Student: The target is TFB5, a subunit of general transcription and DNA repair factor IIH: MVNVKKGVLVTSDPAFRQLLIHLDDSRQLGSKFIVRELDDTHLFIEKEIVPMLENKVEQIMENMNPEAVDK

The starting antibody Fv is: VH: QVQLQESGPGLVKPSQTLSLTCSFSGFSLSSSRNSVGWIRQPSGKGLEWLAHISWSGSTYYNPSLKSRLTISKDTSKNQVSLKITSVTAADTAVYFCARGLGNIGILPSWGQGTLVTVSS VL: DIQMTQSTSSLSASVGDRVTITCRASQSISNPLNWYQQKPGKAVKLLIYWTNVLESGVPSRFSGSGSGTDYTLTISSLQQEDFATYFCQQFHSTPLTFGQGTKLEIK

In silico complex, binder last:
Amino acid sequence: MVNVKKGVLVTSDPAFRQLLIHLDDSRQLGSKFIVRELDDTHLFIEKEIVPMLENKVEQIMENMNPEAVDK
Amino acid sequence: QVQLQESGPGLVKPSQTLSLTCSFSGFSLSSSRNSVGWIRQPSGKGLEWLAHISWSGSTYYNPSLKSRLTISKDTSKNQVSLKITSVTAADTAVYFCARGLGNIGILPSWGQGTLVTVSS
Amino acid sequence: DIQMTQSTSSLSASVGDRVTITCRASQSISNPLNWYQQKPGKAVKLLIYWTNVLESGVPSRFSGSGSGTDYTLTISSLQQEDFATYFCQQFHSTPLTFGQGTKLEIK
């Protein structure tokens, strides 16, 4: 029986890709989530991690200016 | 645990070739994620990135030094080497190797550095 | 090449102080900015990557912020072991470049 994994293709610049790889390597989201590192701008990740990853990325962007107030 | 250690000649005369070796453990360059790079620091000055080599053998060089640099790896020995040709006093520095992830960027693990002095 | 400037070469502070170290890029780098700690005779230590993500094992008193060209490292309550030199580093593009460092000394 073939073990098929369903996932999501992520396209990003090389620097953001490096961020995702380090998050995976360090298990910052609790587990490893990268299925395959394709090329300098592409990763294949587990579909189930997407909500948590999006939330983490949003937190990272919000915390860059912690005293900023949205209008 | 990831460990890196630099080794080099200590003293090199001007115009000669400086050869450095990084020996590491806790990771391998057979893994598609890992890379090793070299960074140097002249006394009392900042850090300067020199070169990187990935698991695939792709090499990346600081353009300002590219003509003088050669980076290479021996995956079976867990070693990466850097050569700098035609050295001058400006090449006197502490030399570090570091583990990178992917091609270039974040350097989570560094060696302790080795001093190389270029002097007559 | 992207130049990284740490305008303050040294700071004096006391244990318990809140300390902020700044770093400016010569052009917008859009967040691929790391912070490192260097102590004499020791391996350089990664503290923070991607502007504000704390490396595993780094105390929570360390934090980072910034965007575009202006970035900061903050230590909320300085400890004795925090006296060291701190470098910012961009990885927006090659060559990778570092700030010249800010040495944090006991007042």

Where do they meet?

Tutor: Mainly along the target's A15 to S26 helix, with nearby Q28 and E37, and helical residues between K56 and M64. Antibody residues are marked HC or LC and numbered sequentially along each chain; unmarked residues are the target's. All structures and outcomes here come from computation, not experiment.

Student: LC W50 rests against A15, F16 and L19, and LC T51 against M64. Could LC W50->V + LC T51->Q give a tighter hold?

Tutor: No, a looser hold is predicted, with no reliable pose. Valine may be too small for that hydrophobic patch, though either mutation could be responsible.

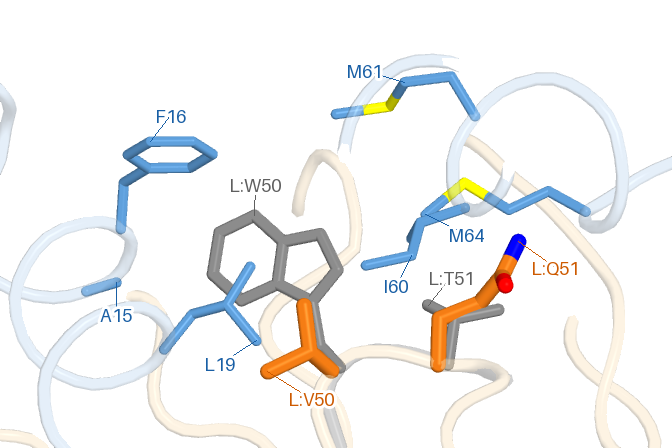
LC W50->V + LC T51->Q overlaid on the parent pose near F16, L19 and M64, with old side chains gray, new ones orange and target residues blue. In every panel, a dashed line is a polar contact in that particular model; the description keeps to bonds found in a majority of the models.

Student: HC S32 grazes E37, while HC R33 forms salt bridges with D24, D25 and E37. Should HC S32->Y + HC R33->L be avoided?

Tutor: Yes, predicted binding drops sharply. The pose is uncertain, but leucine cannot pair with those acids, a likely contributor.

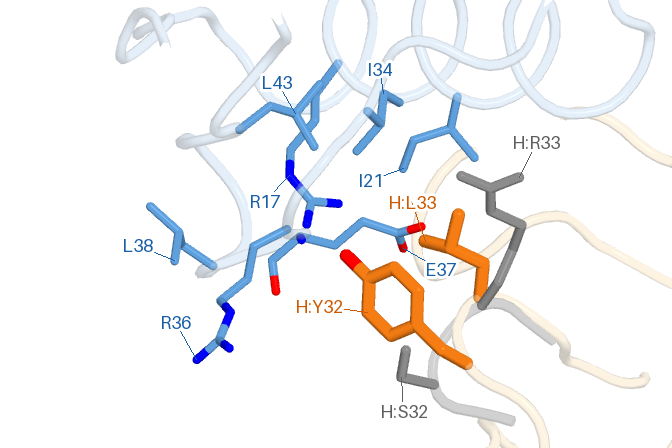
HC S32->Y + HC R33->L overlaid on the parent pose near I21 and E37.

Student: LC N31 touches M64. Does binding rise after LC N31->F?

Tutor: No, it stays flat in the model. The ring reaches M61 as well as M64, without evident benefit.

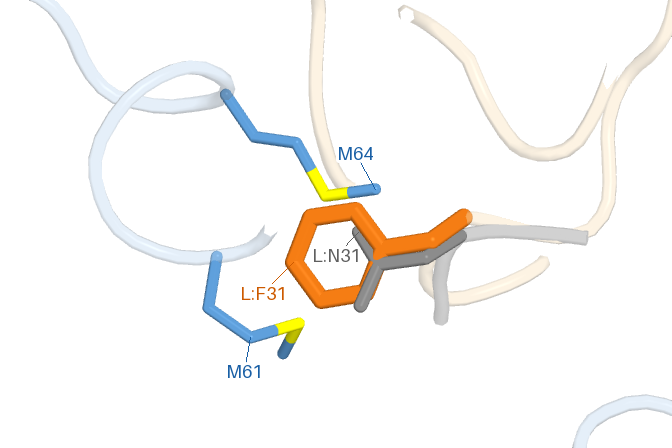
LC N31->F beside M61 and M64.

Student: HC Y60 has no stable target contact, and LC P32 sits against A15. Does HC Y60->S + LC P32->R improve, impair or maintain binding?

Tutor: It likely impairs it, and no dependable pose emerges. A long, charged arginine may fit poorly against A15, but its effect isn't isolated.

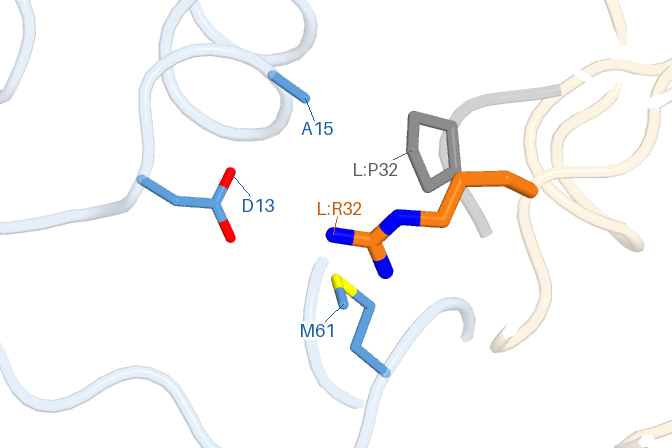
LC P32->R near D13, A15 and M61.

Student: LC Y49 contacts L19, H22 and L23 and hydrogen-bonds to Q28; LC S56 skims S26 and Q28. Could LC Y49->R + LC S56->R tighten the hold?

Tutor: No, the computed hold is far looser and the placement unclear. Trading a ring for a charge beside two leucines is a plausible cause.

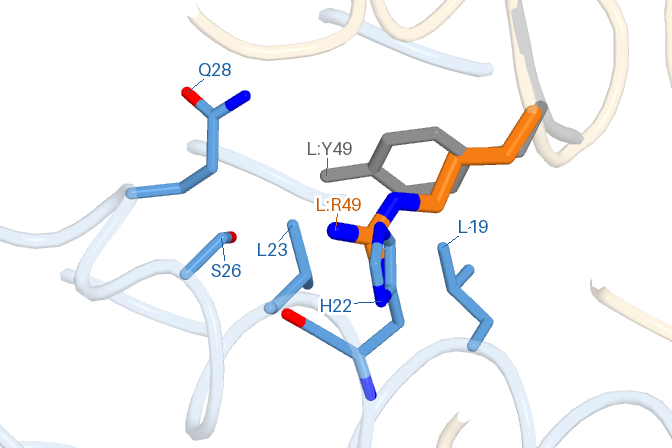
LC Y49->R overlaid on the parent pose near L19, H22 and L23.

Student: HC N103 hydrogen-bonds to D40. Should HC N103->G be avoided?

Tutor: No, it boosts predicted binding, and this becomes the parent sequence. The glycine backbone bonds to Q18, HC S32 to E37, and the HC L101 backbone to H22, although HC R99 loses its D25 salt bridge and LC Y49 loses L23 and Q28. Glycine's flexibility may let the loop settle against the helix.

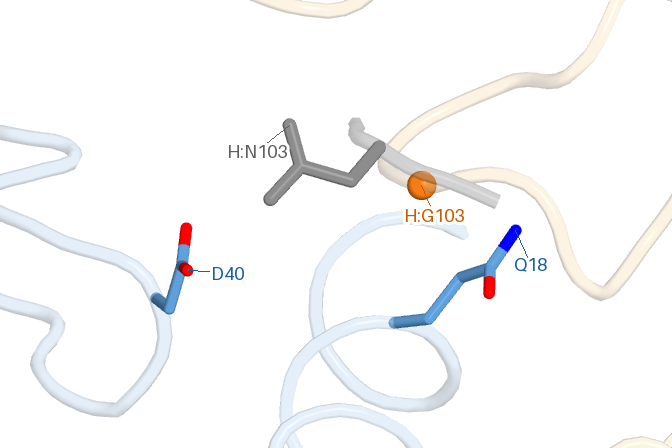
HC N103->G with Q18 and D40.

Student: With that backbone bonded to Q18, does binding rise after HC G103->E?

Tutor: No, it is predicted to fall steeply, leaving no trustworthy pose. Glutamate may restrict the loop or be repelled by D40.

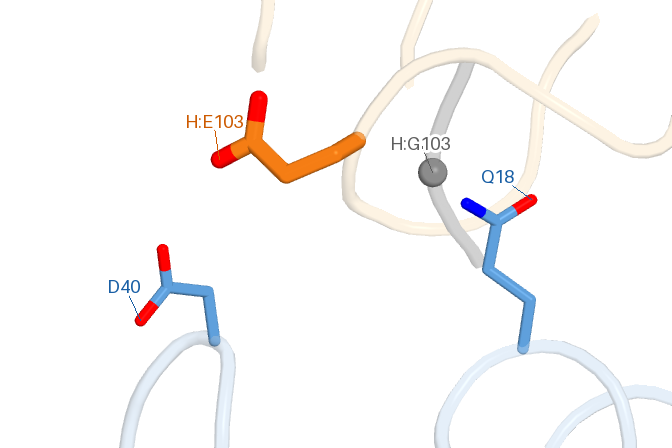
HC G103->E with Q18 and D40.

Student: LC W50 covers A15, F16 and L19, and LC V53 meets I60. What is your estimate for LC W50->R + LC V53->E?

Tutor: It likely impairs binding severely. The new contacts are unresolved, but both mutations put charge against hydrophobic surface, where shedding water is probably costly.

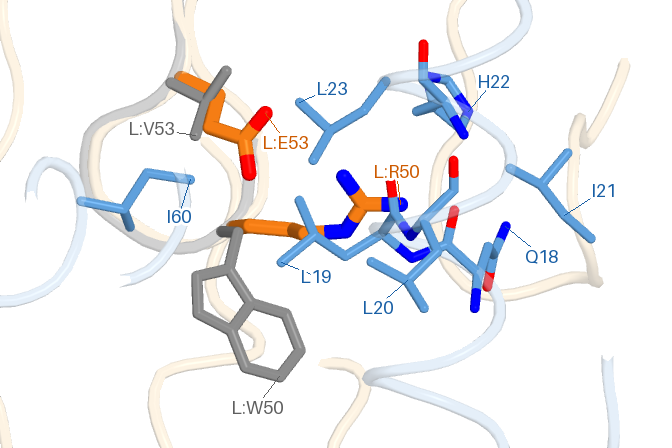
LC W50->R + LC V53->E overlaid on the parent pose near L19 and I60.

Student: LC Y49 now touches L19 and H22, while LC L96 has no lasting target contact. Could LC Y49->F + LC L96->V tighten the hold?

Tutor: Yes, a tighter hold is predicted, and both enter the parent sequence. Phenylalanine adds L23 and Q28, LC W50 reaches I60, and HC R99 regains D25. The HC I104 backbone bonds to Q18, while HC L101 releases Q18 and H22. With changes this widespread, neither mutation alone earns the credit.

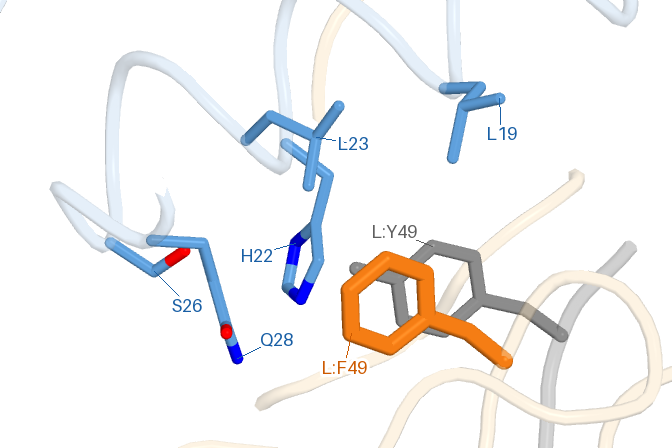
LC Y49->F among L19, H22, L23 and Q28.

Student: HC I104 and HC G105 both make backbone hydrogen bonds to Q18. Should HC I104->Y + HC G105->A be avoided?

Tutor: Yes, modelled binding drops sharply. Alanine keeps its bond, but tyrosine only brushes Q18; HC R99 loses D25 and LC W50 loses I60. The added bulk may displace the loop.

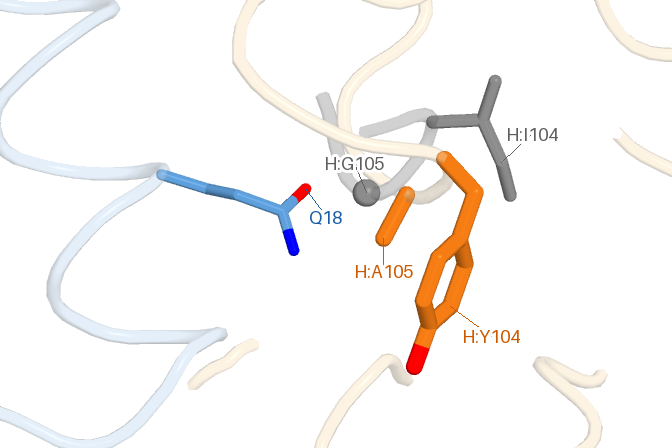
HC I104->Y + HC G105->A beside Q18.

Student: HC R33 still pairs with D24, D25 and E37, and LC S56 grazes S26 and Q28. Does binding rise after HC R33->Q + LC S56->R?

Tutor: No, expected binding falls greatly, with no convincing pose. Neutral glutamine cannot form those salt bridges. However, LC S56->R also features in an earlier large loss, so it may contribute.

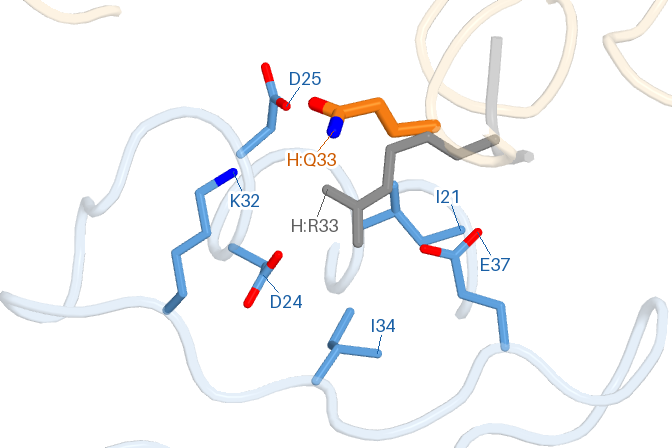
HC R33->Q overlaid on the parent pose near D24, D25 and E37.

Student: HC G103 now only skims Q18, and LC F49 contacts L19, H22, L23 and Q28. Does HC G103->N + LC F49->Y improve, impair or maintain binding?

Tutor: It likely impairs it. Asparagine lies against Q18 and tyrosine loses Q28. Two backbone bonds disappear, HC I104 to Q18 and LC L54 to Q28, which may account for the decline.

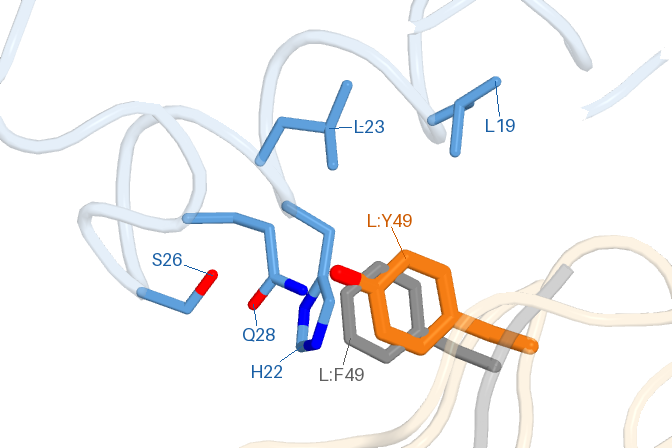
LC F49->Y near L19, H22, L23 and Q28.

Student: Starting from those same contacts, could LC F49->Y alone tighten the hold?

Tutor: No, the predicted hold stays similar. Tyrosine keeps L19, H22 and L23, and the LC L54 bond again goes. Either ring seems acceptable, which points to HC G103->N as the previous candidate's problem.

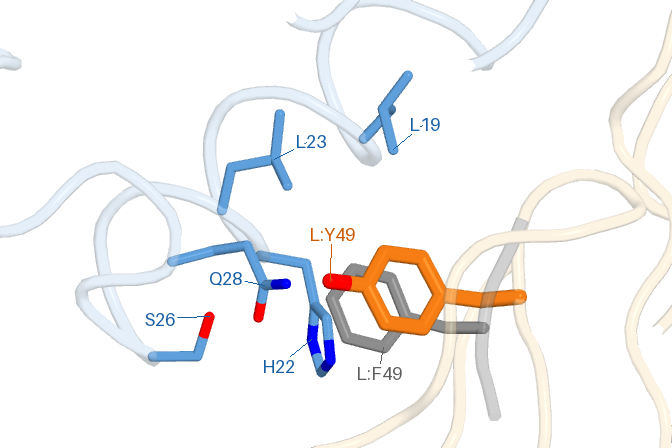
LC F49->Y alone, with L19, H22, L23 and Q28.

Student: HC Y60 still lacks a steady target partner, and LC N31 touches M64. Should HC Y60->E + LC N31->L be avoided?

Tutor: No, it boosts computed binding, and both join the parent sequence. Leucine stays on M64, and LC V53 gains K56. Leucine may suit methionine, but phenylalanine is neutral here, so hydrophobicity alone is no explanation. Glutamate makes no stable contact, and its share is unknown.

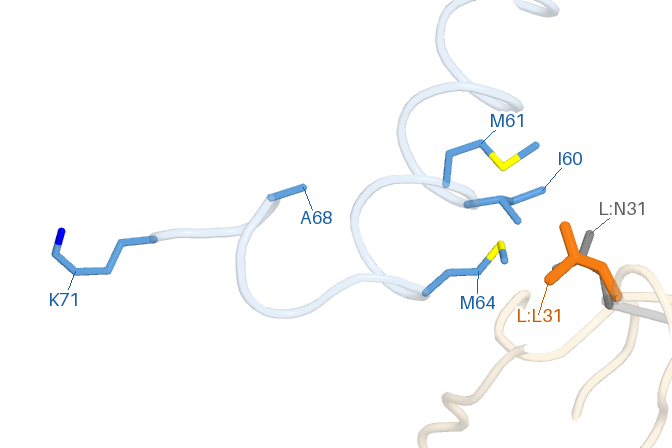
LC N31->L near M61 and M64.

Student: HC L101 leans on D25. Does binding rise after HC L101->G?

Tutor: No, it falls in the prediction. Glycine merely grazes R17, Q18 and I21. A new backbone bond from HC I106 to Q18 apparently cannot make up for the missing side chain.

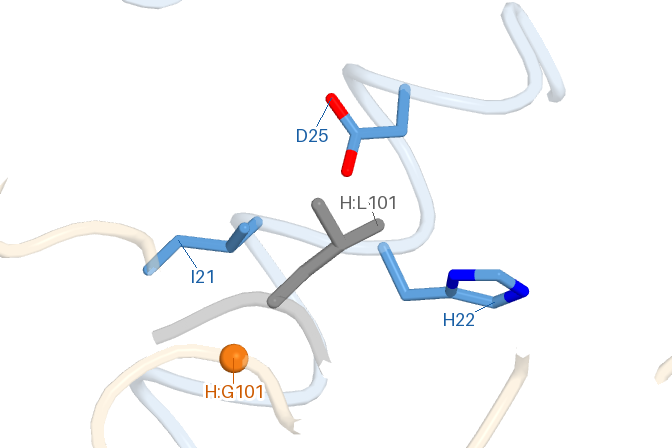
HC L101->G near I21, H22 and D25.

Student: HC L101 meets D25, and HC I106 meets H22. What is your estimate for HC L101->I + HC I106->E?

Tutor: It likely impairs binding greatly. Isoleucine adds I21 and H22, and glutamate hydrogen-bonds to H22, but HC G105 loses Q18, HC P108 loses H22, and LC L31 shifts from M64 to A15. Burying a charge or rearranging the loop may outweigh the gains.

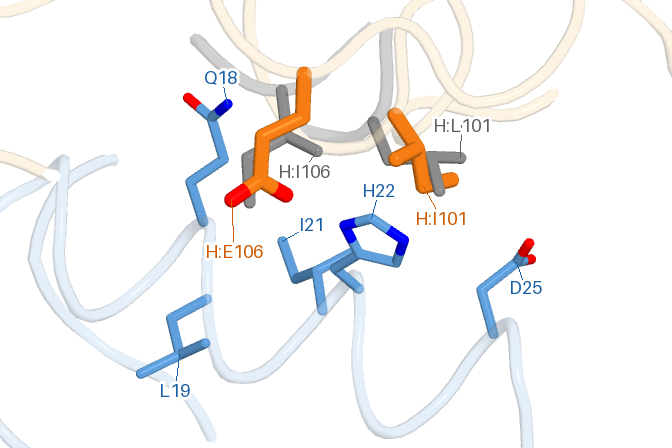
HC L101->I + HC I106->E near Q18, I21, H22 and D25.

Student: LC N52 hydrogen-bonds to the I60 backbone and rests against I60 and N63. Could LC N52->G tighten the hold?

Tutor: No, the modelled hold stays similar, so the parent sequence stands. Glycine just brushes M64 and LC V53 loses K56, but LC T51 picks up M64, perhaps compensating.

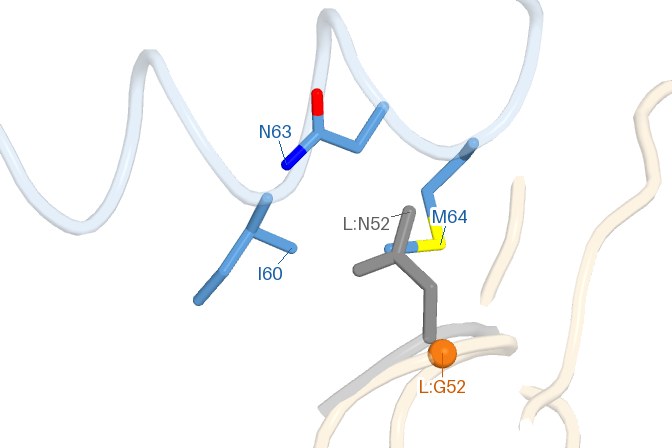
LC N52->G near I60, N63 and M64.

Student: Which candidate is best overall?

Tutor: The one carrying HC Y60->E + HC N103->G + LC N31->L + LC Y49->F + LC L96->V. It is predicted to bind far better than the start, with moderate confidence in its interface: VH: QVQLQESGPGLVKPSQTLSLTCSFSGFSLSSSRNSVGWIRQPSGKGLEWLAHISWSGSTEYNPSLKSRLTISKDTSKNQVSLKITSVTAADTAVYFCARGLGGIGILPSWGQGTLVTVSS VL: DIQMTQSTSSLSASVGDRVTITCRASQSISLPLNWYQQKPGKAVKLLIFWTNVLESGVPSRFSGSGSGTDYTLTISSLQQEDFATYFCQQFHSTPVTFGQGTKLEIK

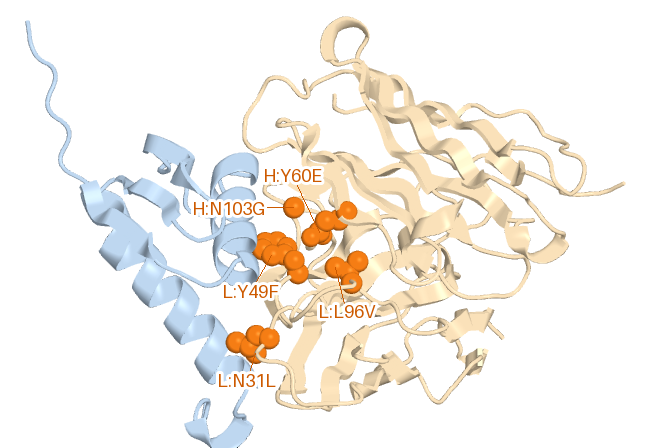
The final complex, with the target pale blue, the binder pale orange and mutated side chains as orange spheres.

Student: So what does this target want from a binder?

Tutor: The predictions favor positive charge facing D24, D25 and E37, supplied by HC R33 with help from HC R99. They favor aromatic rings over the hydrophobic face from A15 to L23: LC W50, and phenylalanine or tyrosine at LC 49. Nonpolar LC L31, LC P32 and LC V53 cover M64, A15 and I60. In the HC loop beside Q18, they favor glycine at HC 103, backbone hydrogen bonds from HC I104 and HC G105, and packing from HC L101 and HC I106.

They disfavor removing HC R33, putting charge against the hydrophobic patches, and crowding that loop. Much of this rests on paired mutations, so the clearest individual preferences are glycine at HC 103 and keeping a side chain at HC 101.